# Shaping a minibinder against a DUF600 family protein

The site on this DUF600 family protein from Myxococcota mixes greasy side chains with acids, bases and exposed backbone, spread over strands, loops and a helical stretch. A binder has to cover the nonpolar parts while giving a partner to any polar group it takes away from water. The binder here is a helical miniprotein of 76 residues.

Target sequence: MADTNELIHKIGGILLRNAEAEPQPWDYVGWVFALEDGVNYADLRYKFLGKLQKGFEFAIDKDEAVAAMMELRDLSKGDDGVPWLEAMIAIRNSDNALRILFEFEDPERWSIGPGMLSRRFEILVGEAFPEALDESGAQAATRTRAK

Starting binder: MSPKERALDILASELRAWARGIREDSDPEFVLFLLWSRVMRLGLSPDDVDEILDRFDDIPEETKDAIRDYVREHSR

Predicted starting complex, target first:
């Protein structure tokens, strides 16, 4: 049985291969996975060049990635045995950093309503890579720790 | 009010903004996916979406058709 690190790297590897299957350059890629009823899932995939979102197909080995997410969910339940509602896995292209986040309580954490489309970089990339939000702020960061 | 009536009211209240996003965004398919995900979380069917879309005279028919097609294709 694979451990959580093995599953995370497997899923990340599949995500990376999908991001690189298309020739468009990118700075961040990610996948939000939500299990709805034990069999059905909803997913949100994204790819950014700078702060501009670009189209992204997740066609390569998706069934394998979903199966790995399901297994990861079984292994990463909270103390009360309740599994997470959603997971986000994301890759930064500049250094191949791989991040994963679990959400156990708020099914709306990574929801993007119609009035929030302009904030999608903050809501998605900013959750996985908070430092992406503070790059210009780092030079003027005497005000707050803005995090 | 029944849970379904509340869900319909929520989607109806958002629909113009979703439609504007679909027309104006750099990645319209991403916006369609978000709308579909919202429909699913509200527990609404493709038929419910059709009914709500028919209430709006100010949404272009091309945008309504994109929504109808996407929701039906992904709700199987």
């Amino acid at each position: 049985m694979a451990d959580t690190n093995e599953l995370i790297h497997k899923i990340g590897g599949i995500l990376l291969r999908n991001a690189e299957a298309e020739p468009q350059p990118w700075d961040y890629v990610g996948w939000v996975f939500a299990l709805e009823d034990g069999v059905n899932y909803a997913d949100l995939r994204y790819k950014f060049l700078g702060k501009l979102q670009k189209g992204f197909e997740f066609a390569i080995d998706k069934d394998e990635a979903v199966a790995a997410m399901m297994e990861l969910r079984d292994l990463s339940k909270g103390d009360d045995g309740v599994p997470w509602l959603e997971a986000m896995i994301a890759i930064r292209n500049s250094d191949n950093a791989l991040r994963i986040l679990f959400e156990f309580e708020d099914p709306e954490r990574w929801s993007i309503g119609p009035g929030m489309l302009s904030r999608r970089f903050e809501i998605l990339v900013g959750e996985a890579f908070p430092e992406a939000l503070d790059e210009s702020g780092a030079q003027a960061a005497t005000r707050t720790r803005a995090k | 009010m029944s849970p379904k009536e509340r869900a319909l009211d929520i989607l109806a209240s958002e629909l113009r903004a979703w439609a504007r996003g679909i027309r104006e965004d750099s990645d319209p398919e991403f916006v369609l996916f978000l709308l579909w995900s919202r429909v699913m979380r509200l527990g609404l069917s493709p038929d419910d979406v059709d009914e709500i879309l028919d209430r709006f005279d100010d949404i272009p028919e091309e945008t309504k058709d994109a929504i109808r097609d996407y929701v039906r294709e992904h709700s199987r």

All structures and binding changes below come from a computational model that judges predicted interfaces, and none is measured. Each candidate makes several swaps in the baseline, meaning the best design so far, and is compared with it. Swaps always refer to binder residues.

## 1. S26->P / P28->A / W36->L / E51->A

Binder S26, in the loop before helix 2, hydrogen bonds to the backbone of target Q53. P28, W36 and E51 have no lasting contact with the target.

The modelled interface deteriorates sharply, and the binder can no longer be placed reliably. Proline has neither a hydroxyl nor a backbone NH to donate, which could cost the bond to Q53, although the other swaps may disturb the binder's own fold.

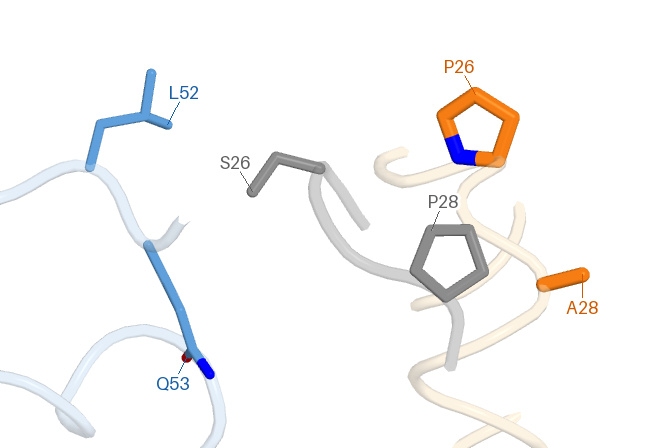
S26->P / P28->A overlaid on the earlier pose near target L52 and Q53, with old side chains gray, new ones orange and target residues blue. Throughout, dashed lines are the polar contacts of just the one model drawn; the text follows the consensus of the predictions, so the two can differ.

## 2. E14->K / W18->M / D25->Y / F30->H

In helix 1, binder E14 rests on target P114, and W18 on G113 and P114. Binder D25 forms a salt bridge with target R120, while F30 lies against target L44, Q53 and R120.

The set is predicted to be severely damaging and yields no trustworthy pose. Losing a charge pair while shrinking large nonpolar side chains is a plausible cause, but the effects cannot be separated.

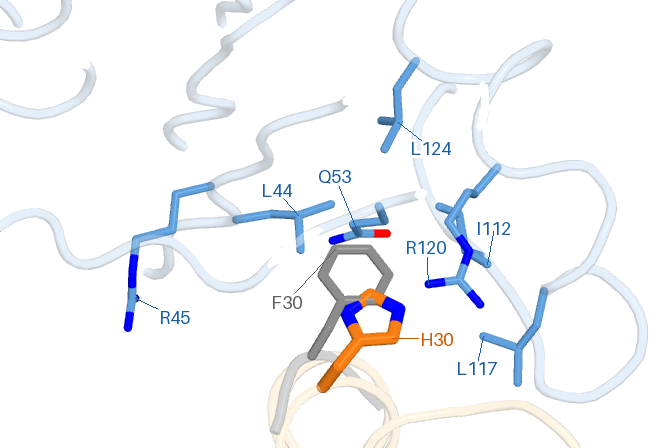
F30->H overlaid on the earlier pose among target L44, Q53, L117 and R120.

## 3. A17->G / D25->Y / F30->M / R41->F

Binder A17 touches target P114, and F30 sits on target L44, Q53 and R120. Binder D25 and R41 pair with target R120 and E86, respectively.

A steep deterioration of the modelled interface follows, with no dependable placement. Uncharged rings cannot reproduce either salt bridge, and glycine tends to loosen a helix, so several losses may add up.

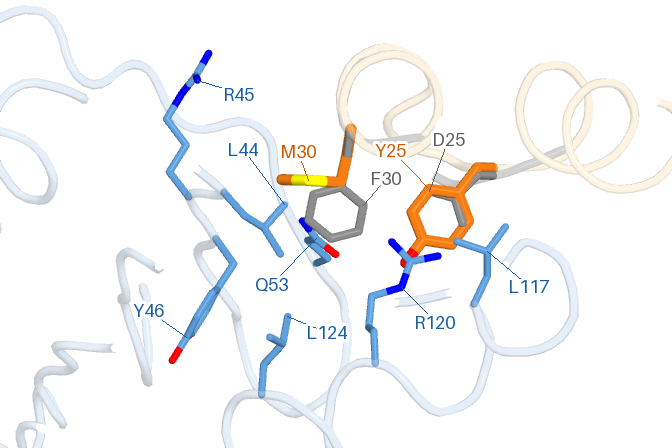
F30->M / D25->Y overlaid on the earlier pose, with target L44, Q53 and R120.

## 4. I10->F / E61->D

Neither binder I10 in helix 1 nor E61 in helix 4 touches the target consistently.

The pair is predicted to be highly damaging, leaving the binding pose uncertain. Interface contacts do not explain this. A bulky ring at position 10 might upset packing between the binder's helices.

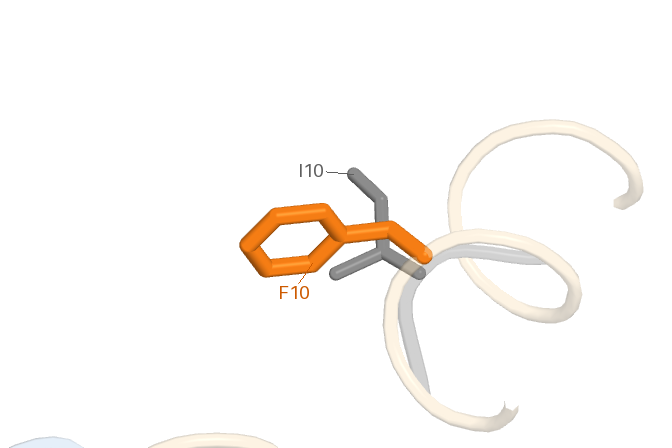
I10->F overlaid on the earlier pose, with no target residue near enough to draw.

## 5. W18->I / F30->T

Binder W18 covers target G113 and P114, and binder F30 meets target L44, Q53 and R120.

Here the modelled interface deteriorates greatly and no convincing pose emerges. Both swaps replace a broad ring with a smaller, beta-branched side chain, which probably covers less of the target and suits a helix less well. The starting design is still the baseline.

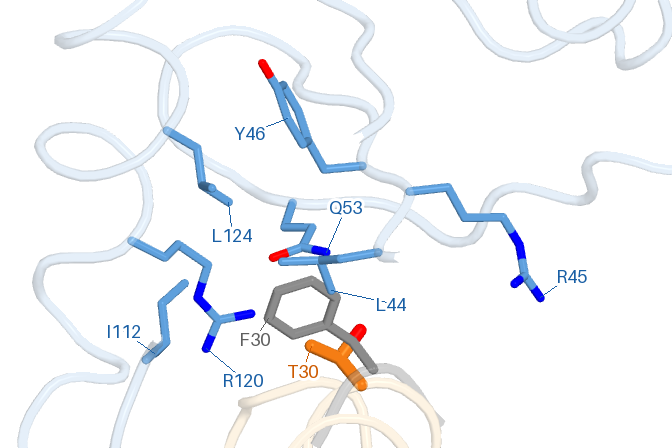
F30->T overlaid on the earlier pose beside target L44, Y46, Q53 and R120.

## 6. A17->L / G21->A / S37->N / M40->Q

Binder A17 rests on target P114, G21 grazes target L117, and M40 grazes target E36. Binder S37 has no regular partner.

The modelled interface improves greatly, and this candidate becomes the baseline. Binder N37 now hydrogen bonds to the backbone of target D43 and lies against L44. L17 keeps the contact with P114, A21 still only grazes L117, and Q40 has no steady partner. Binder W18 gains target L117 and F30 gains Y46 and F48, while V31 leaves L117 and F33 leaves D43.

An amide is well suited to pairing with a strand's backbone. Leucine may also cover the proline better, and alanine may stiffen helix 1, so no single swap can take the credit.

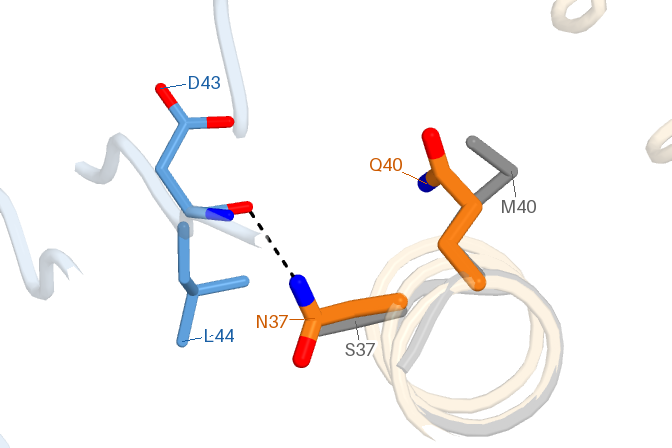
S37->N / M40->Q beside target D43 and L44, with the old binder overlaid on the new pose.

## 7. I22->V / D27->N

Binder I22 makes no sustained target contact. D27, in the loop, only brushes target K51, Q53 and R120.

These swaps are predicted to be advantageous, and both enter the baseline. Binder N27 hydrogen bonds to the backbone of target K51 and Q53, while V22 stays out of contact. Asparagine can donate to a backbone carbonyl, which aspartate cannot. That is the likeliest source of the gain, though it is not tested alone.

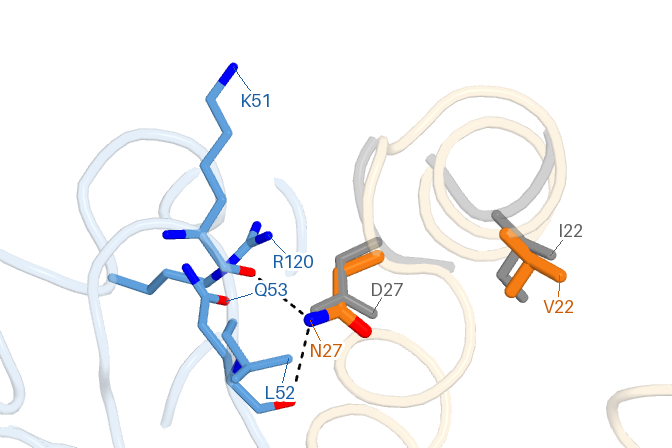
D27->N / I22->V with target K51, L52, Q53 and R120.

## 8. N27->D / N37->R

Binder N27 bonds to the backbone of target K51 and Q53. Binder N37 bonds to the backbone of target D43 and touches L44.

The modelled interface deteriorates badly, and the binder moves on the target. D27 now bonds to the backbone of target G55, and R37 forms a salt bridge with target E86. Binder F30 and F33 pick up target L44 and D43, but E14 loses P114, W18 loses L117 and F30 loses Y46. The new charge pair apparently cannot make up for the amide bonds that helped position the binder.

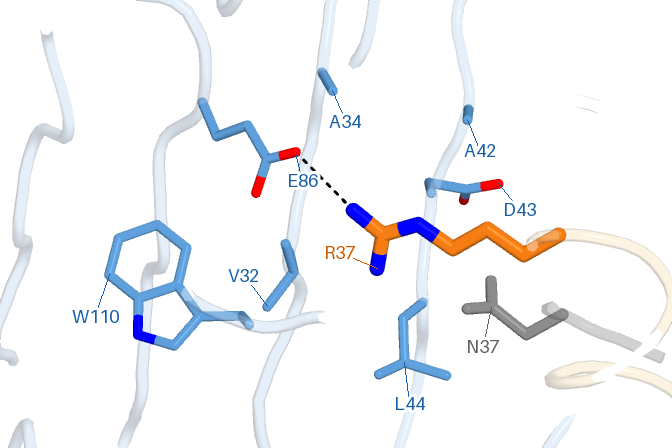
N37->R among target A42, D43, L44 and E86.

## 9. L34->W / R41->H

Binder L34 sits against target L44 and I112. In this baseline, binder R41 lies on target A42 and S111, pairs with E86 and hydrogen bonds to the backbone of P107.

The pair is predicted to be very damaging, and the pose shifts. W34 keeps target L44 and I112 and adds W110 and S111, but H41 merely brushes target E108. Binder N27 loses its backbone bonds, and F30 trades target Y46 for L44, I112 and L117. Histidine lacks arginine's reach and dependable charge, and the bulky tryptophan may push helix 2 out of place despite touching more of the target.

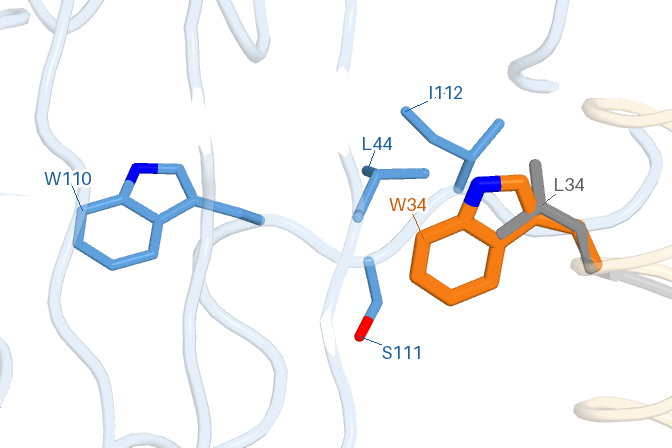
L34->W against target L44, W110, S111 and I112, with the old binder overlaid on the new pose.

## 10. D54->S / Y70->F

Binder D54 in helix 3 and Y70 in helix 4 both lack a steady target contact.

The modelled interface improves, so both swaps are carried forward. Neither new residue engages the target. Elsewhere, binder E29 gains a salt bridge with target K54, N27 settles against Q53, and F30 reaches G55, while F33 leaves target L44 and R45. The effect seems indirect, perhaps a small adjustment in how the helices sit together.

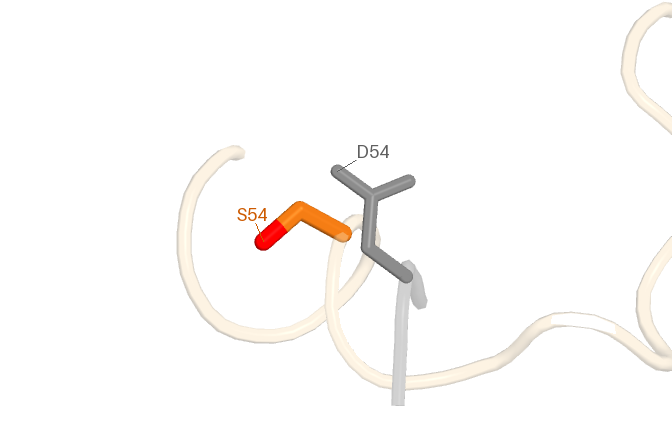
D54->S, with no target residue close enough to be shown.

## 11. E14->K / E29->D / F30->V / L42->V

Binder E14 touches target P114, E29 pairs with target K54, and L42 has no regular partner. Binder F30 is now surrounded by target Y46, F48, Q53, K54, G55 and R120.

This combination is predicted to be severely damaging, with no reliable pose. Valine is probably too small for the space the ring fills, although the charge reversal at position 14 and the other swaps could contribute.

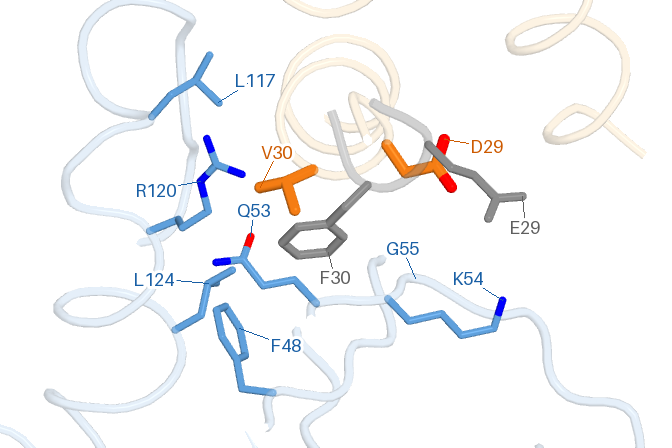
F30->V / E29->D overlaid on the earlier pose near target F48, Q53, K54 and R120.

## 12. E29->D / G43->R

Binder E29 forms a salt bridge with target K54. G43, in the loop after helix 2, has no lasting target contact.

The swaps are predicted to be tolerated, with essentially no change, and the baseline stays. The shorter D29 loses the lysine. Binder R43 pairs with target D37 and touches target N40, and binder F33 gains target E57. One salt bridge may offset the other, or both may matter little.

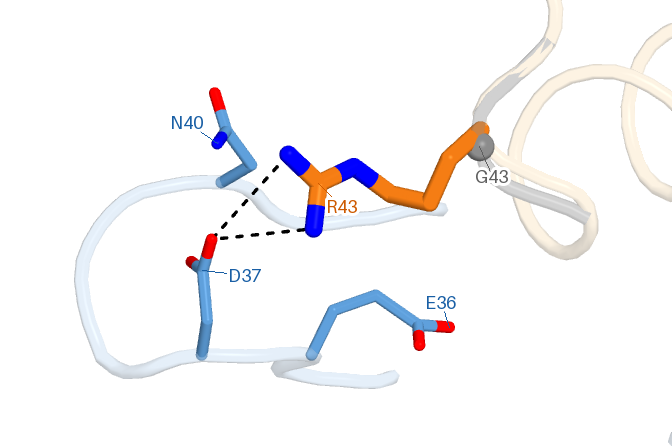
G43->R next to target E36, D37 and N40.

## 13. D25->W / F30->L

Binder D25 pairs with target R120, and binder F30 contacts target Y46, F48, Q53 through G55, and R120.

The modelled interface deteriorates markedly. W25 lies on target L117 and R120 without the charge pairing, and L30 retains only Q53. Binder F33 regains target L44 and R45, but W18 loses I112, and N27 loses its bond to K51 and its packing on Q53. Being hydrophobic may not be enough at position 30, where a flat ring seems to reach surfaces that leucine misses.

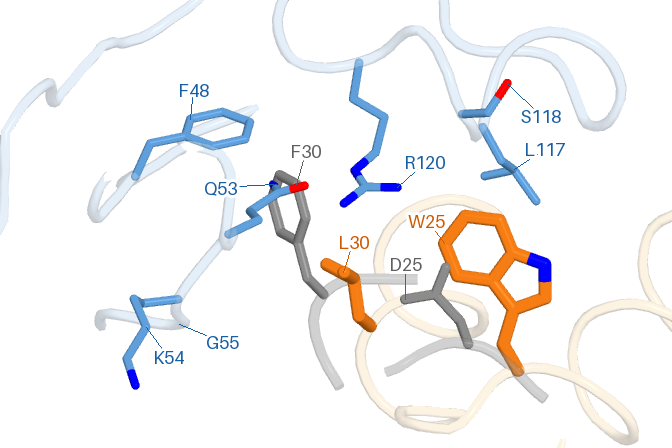
F30->L / D25->W with target F48, Q53, L117 and R120.

## 14. E14->S / E29->Q / V31->K / N37->L

Binder E14 rests on target P114, E29 pairs with K54, and V31 skims R120. Binder N37 bonds to the backbone of target D43 and touches L44.

No credible pose remains, and the set is predicted to be strongly damaging. Leucine cannot make the side-chain hydrogen bond at position 37, and K31 would bring positive charge near target R120. Either could matter.

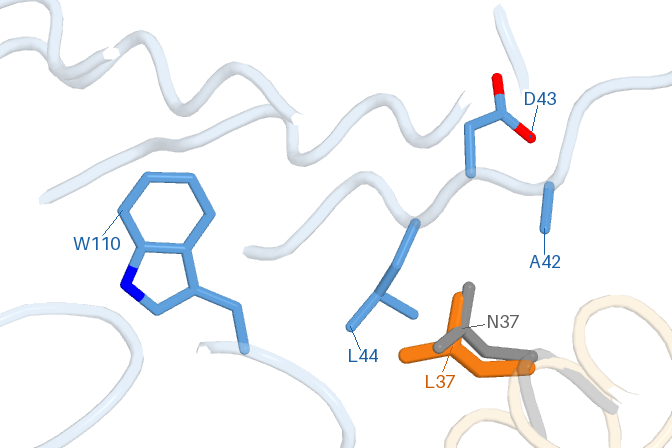
N37->L overlaid on the earlier pose by target A42, D43, L44 and W110.

## 15. L17->Q / D25->E / R38->K / R41->V

Binder L17 touches target P114, and D25 pairs with R120. Binder R38 pairs with target E108 and hydrogen bonds to S111, while R41 engages target A42, E86, P107 and S111.

A large deterioration appears in the modelled interface. Q17 and E25 keep their predecessors' contacts, but K38 only grazes target S111 and V41 only grazes A42. Binder N27 loses part of its hold and E29 loses target K54, though F33 gains L44. The missing arginines are the likeliest cause. Lysine keeps the charge but lacks the broad guanidinium group that can bond to several partners at once.

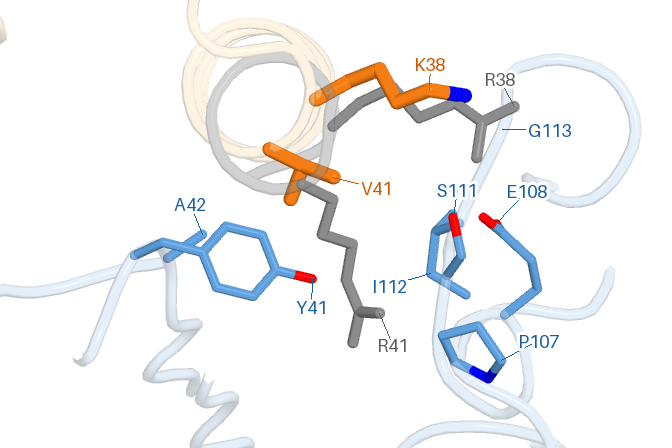
R41->V / R38->K facing target A42, P107, E108 and S111.

## 16. F33->M / L42->F

Binder F33 lies across target G55 and F56, and binder L42 has no consistent target contact.

The pair is predicted to be damaging, though not drastically. M33 keeps G55 but loses F56, and F42 finds no partner. Binder N27 loses its bond to target K51, while F30 gains L124 and R38 gains G113. The lost contact between aromatic residues may explain the drop, but an internal effect of F42 is also possible.

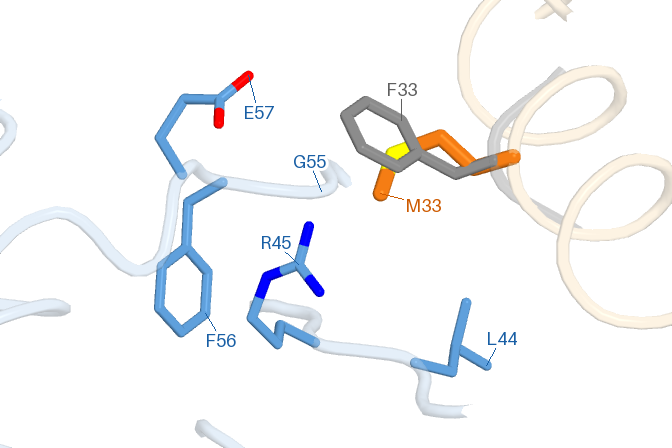
F33->M near target G55, F56 and E57.

## 17. D25->N / E29->A / L34->I / R38->L

Binder D25, E29 and R38 form salt bridges with target R120, K54 and E108, respectively, and R38 also bonds to S111. Binder L34 contacts target L44 and I112.

The modelled interface deteriorates heavily, and the binder's position becomes uncertain. Neutralizing these charges together probably removes too much support, and isoleucine's branching may fit less well than leucine's.

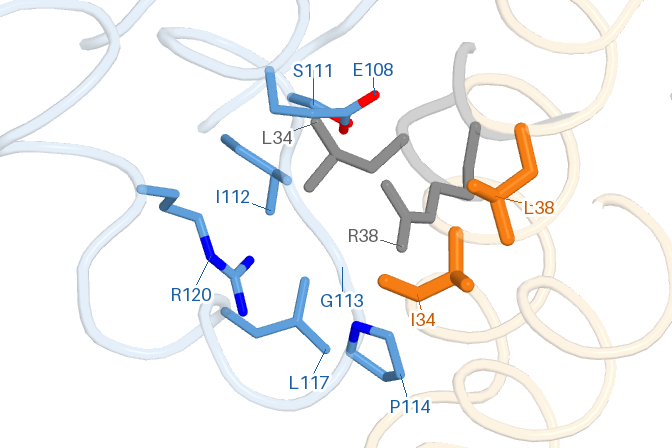
L34->I / R38->L overlaid on the earlier pose, with target E108, S111 and I112.

## What this target wants

The best design is candidate 10, which carries A17->L / G21->A / I22->V / D27->N / S37->N / M40->Q / D54->S / Y70->F. Its modelled interface is confidently placed and greatly improved over the start.

Final binder: MSPKERALDILASELRLWARAVREDSNPEFVLFLLWNRVQRLGLSPDDVDEILSRFDDIPEETKDAIRDFVREHSR

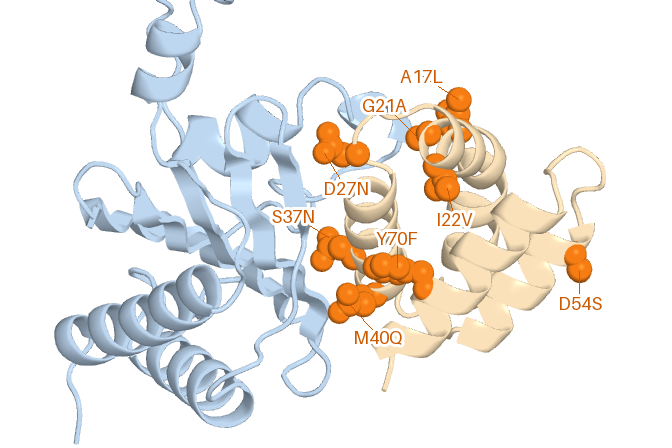
The final complex, with the target pale blue, the binder pale orange and side chains that differ from the start as orange spheres.

The predictions favor a nonpolar center with fitted shapes. Binder F30 sits among target Y46, F48 and the Q53 to G55 stretch, and every candidate replacing it fares far worse, although always alongside other swaps. Binder F33 meets target F56, and L34 meets L44 and I112. From helix 1, L17 covers target P114 and W18 spreads from I112 to L117.

Around this center, the predictions favor amides facing the target's backbone: binder N27 at K51 and Q53, and N37 at D43, which Q40 also reaches in the final model. They favor arginines at binder positions 38 and 41, opposite target E108 and E86, and an acid at 25, opposite R120. The salt bridge from binder E29 to target K54 looks more negotiable.

The changes to avoid, on these predictions, are shrinking the aromatic residues, stripping the arginines, and trading backbone hydrogen bonds for extra bulk or charge. Positions away from the target also need care, since swaps there can move the modelled outcome in either direction.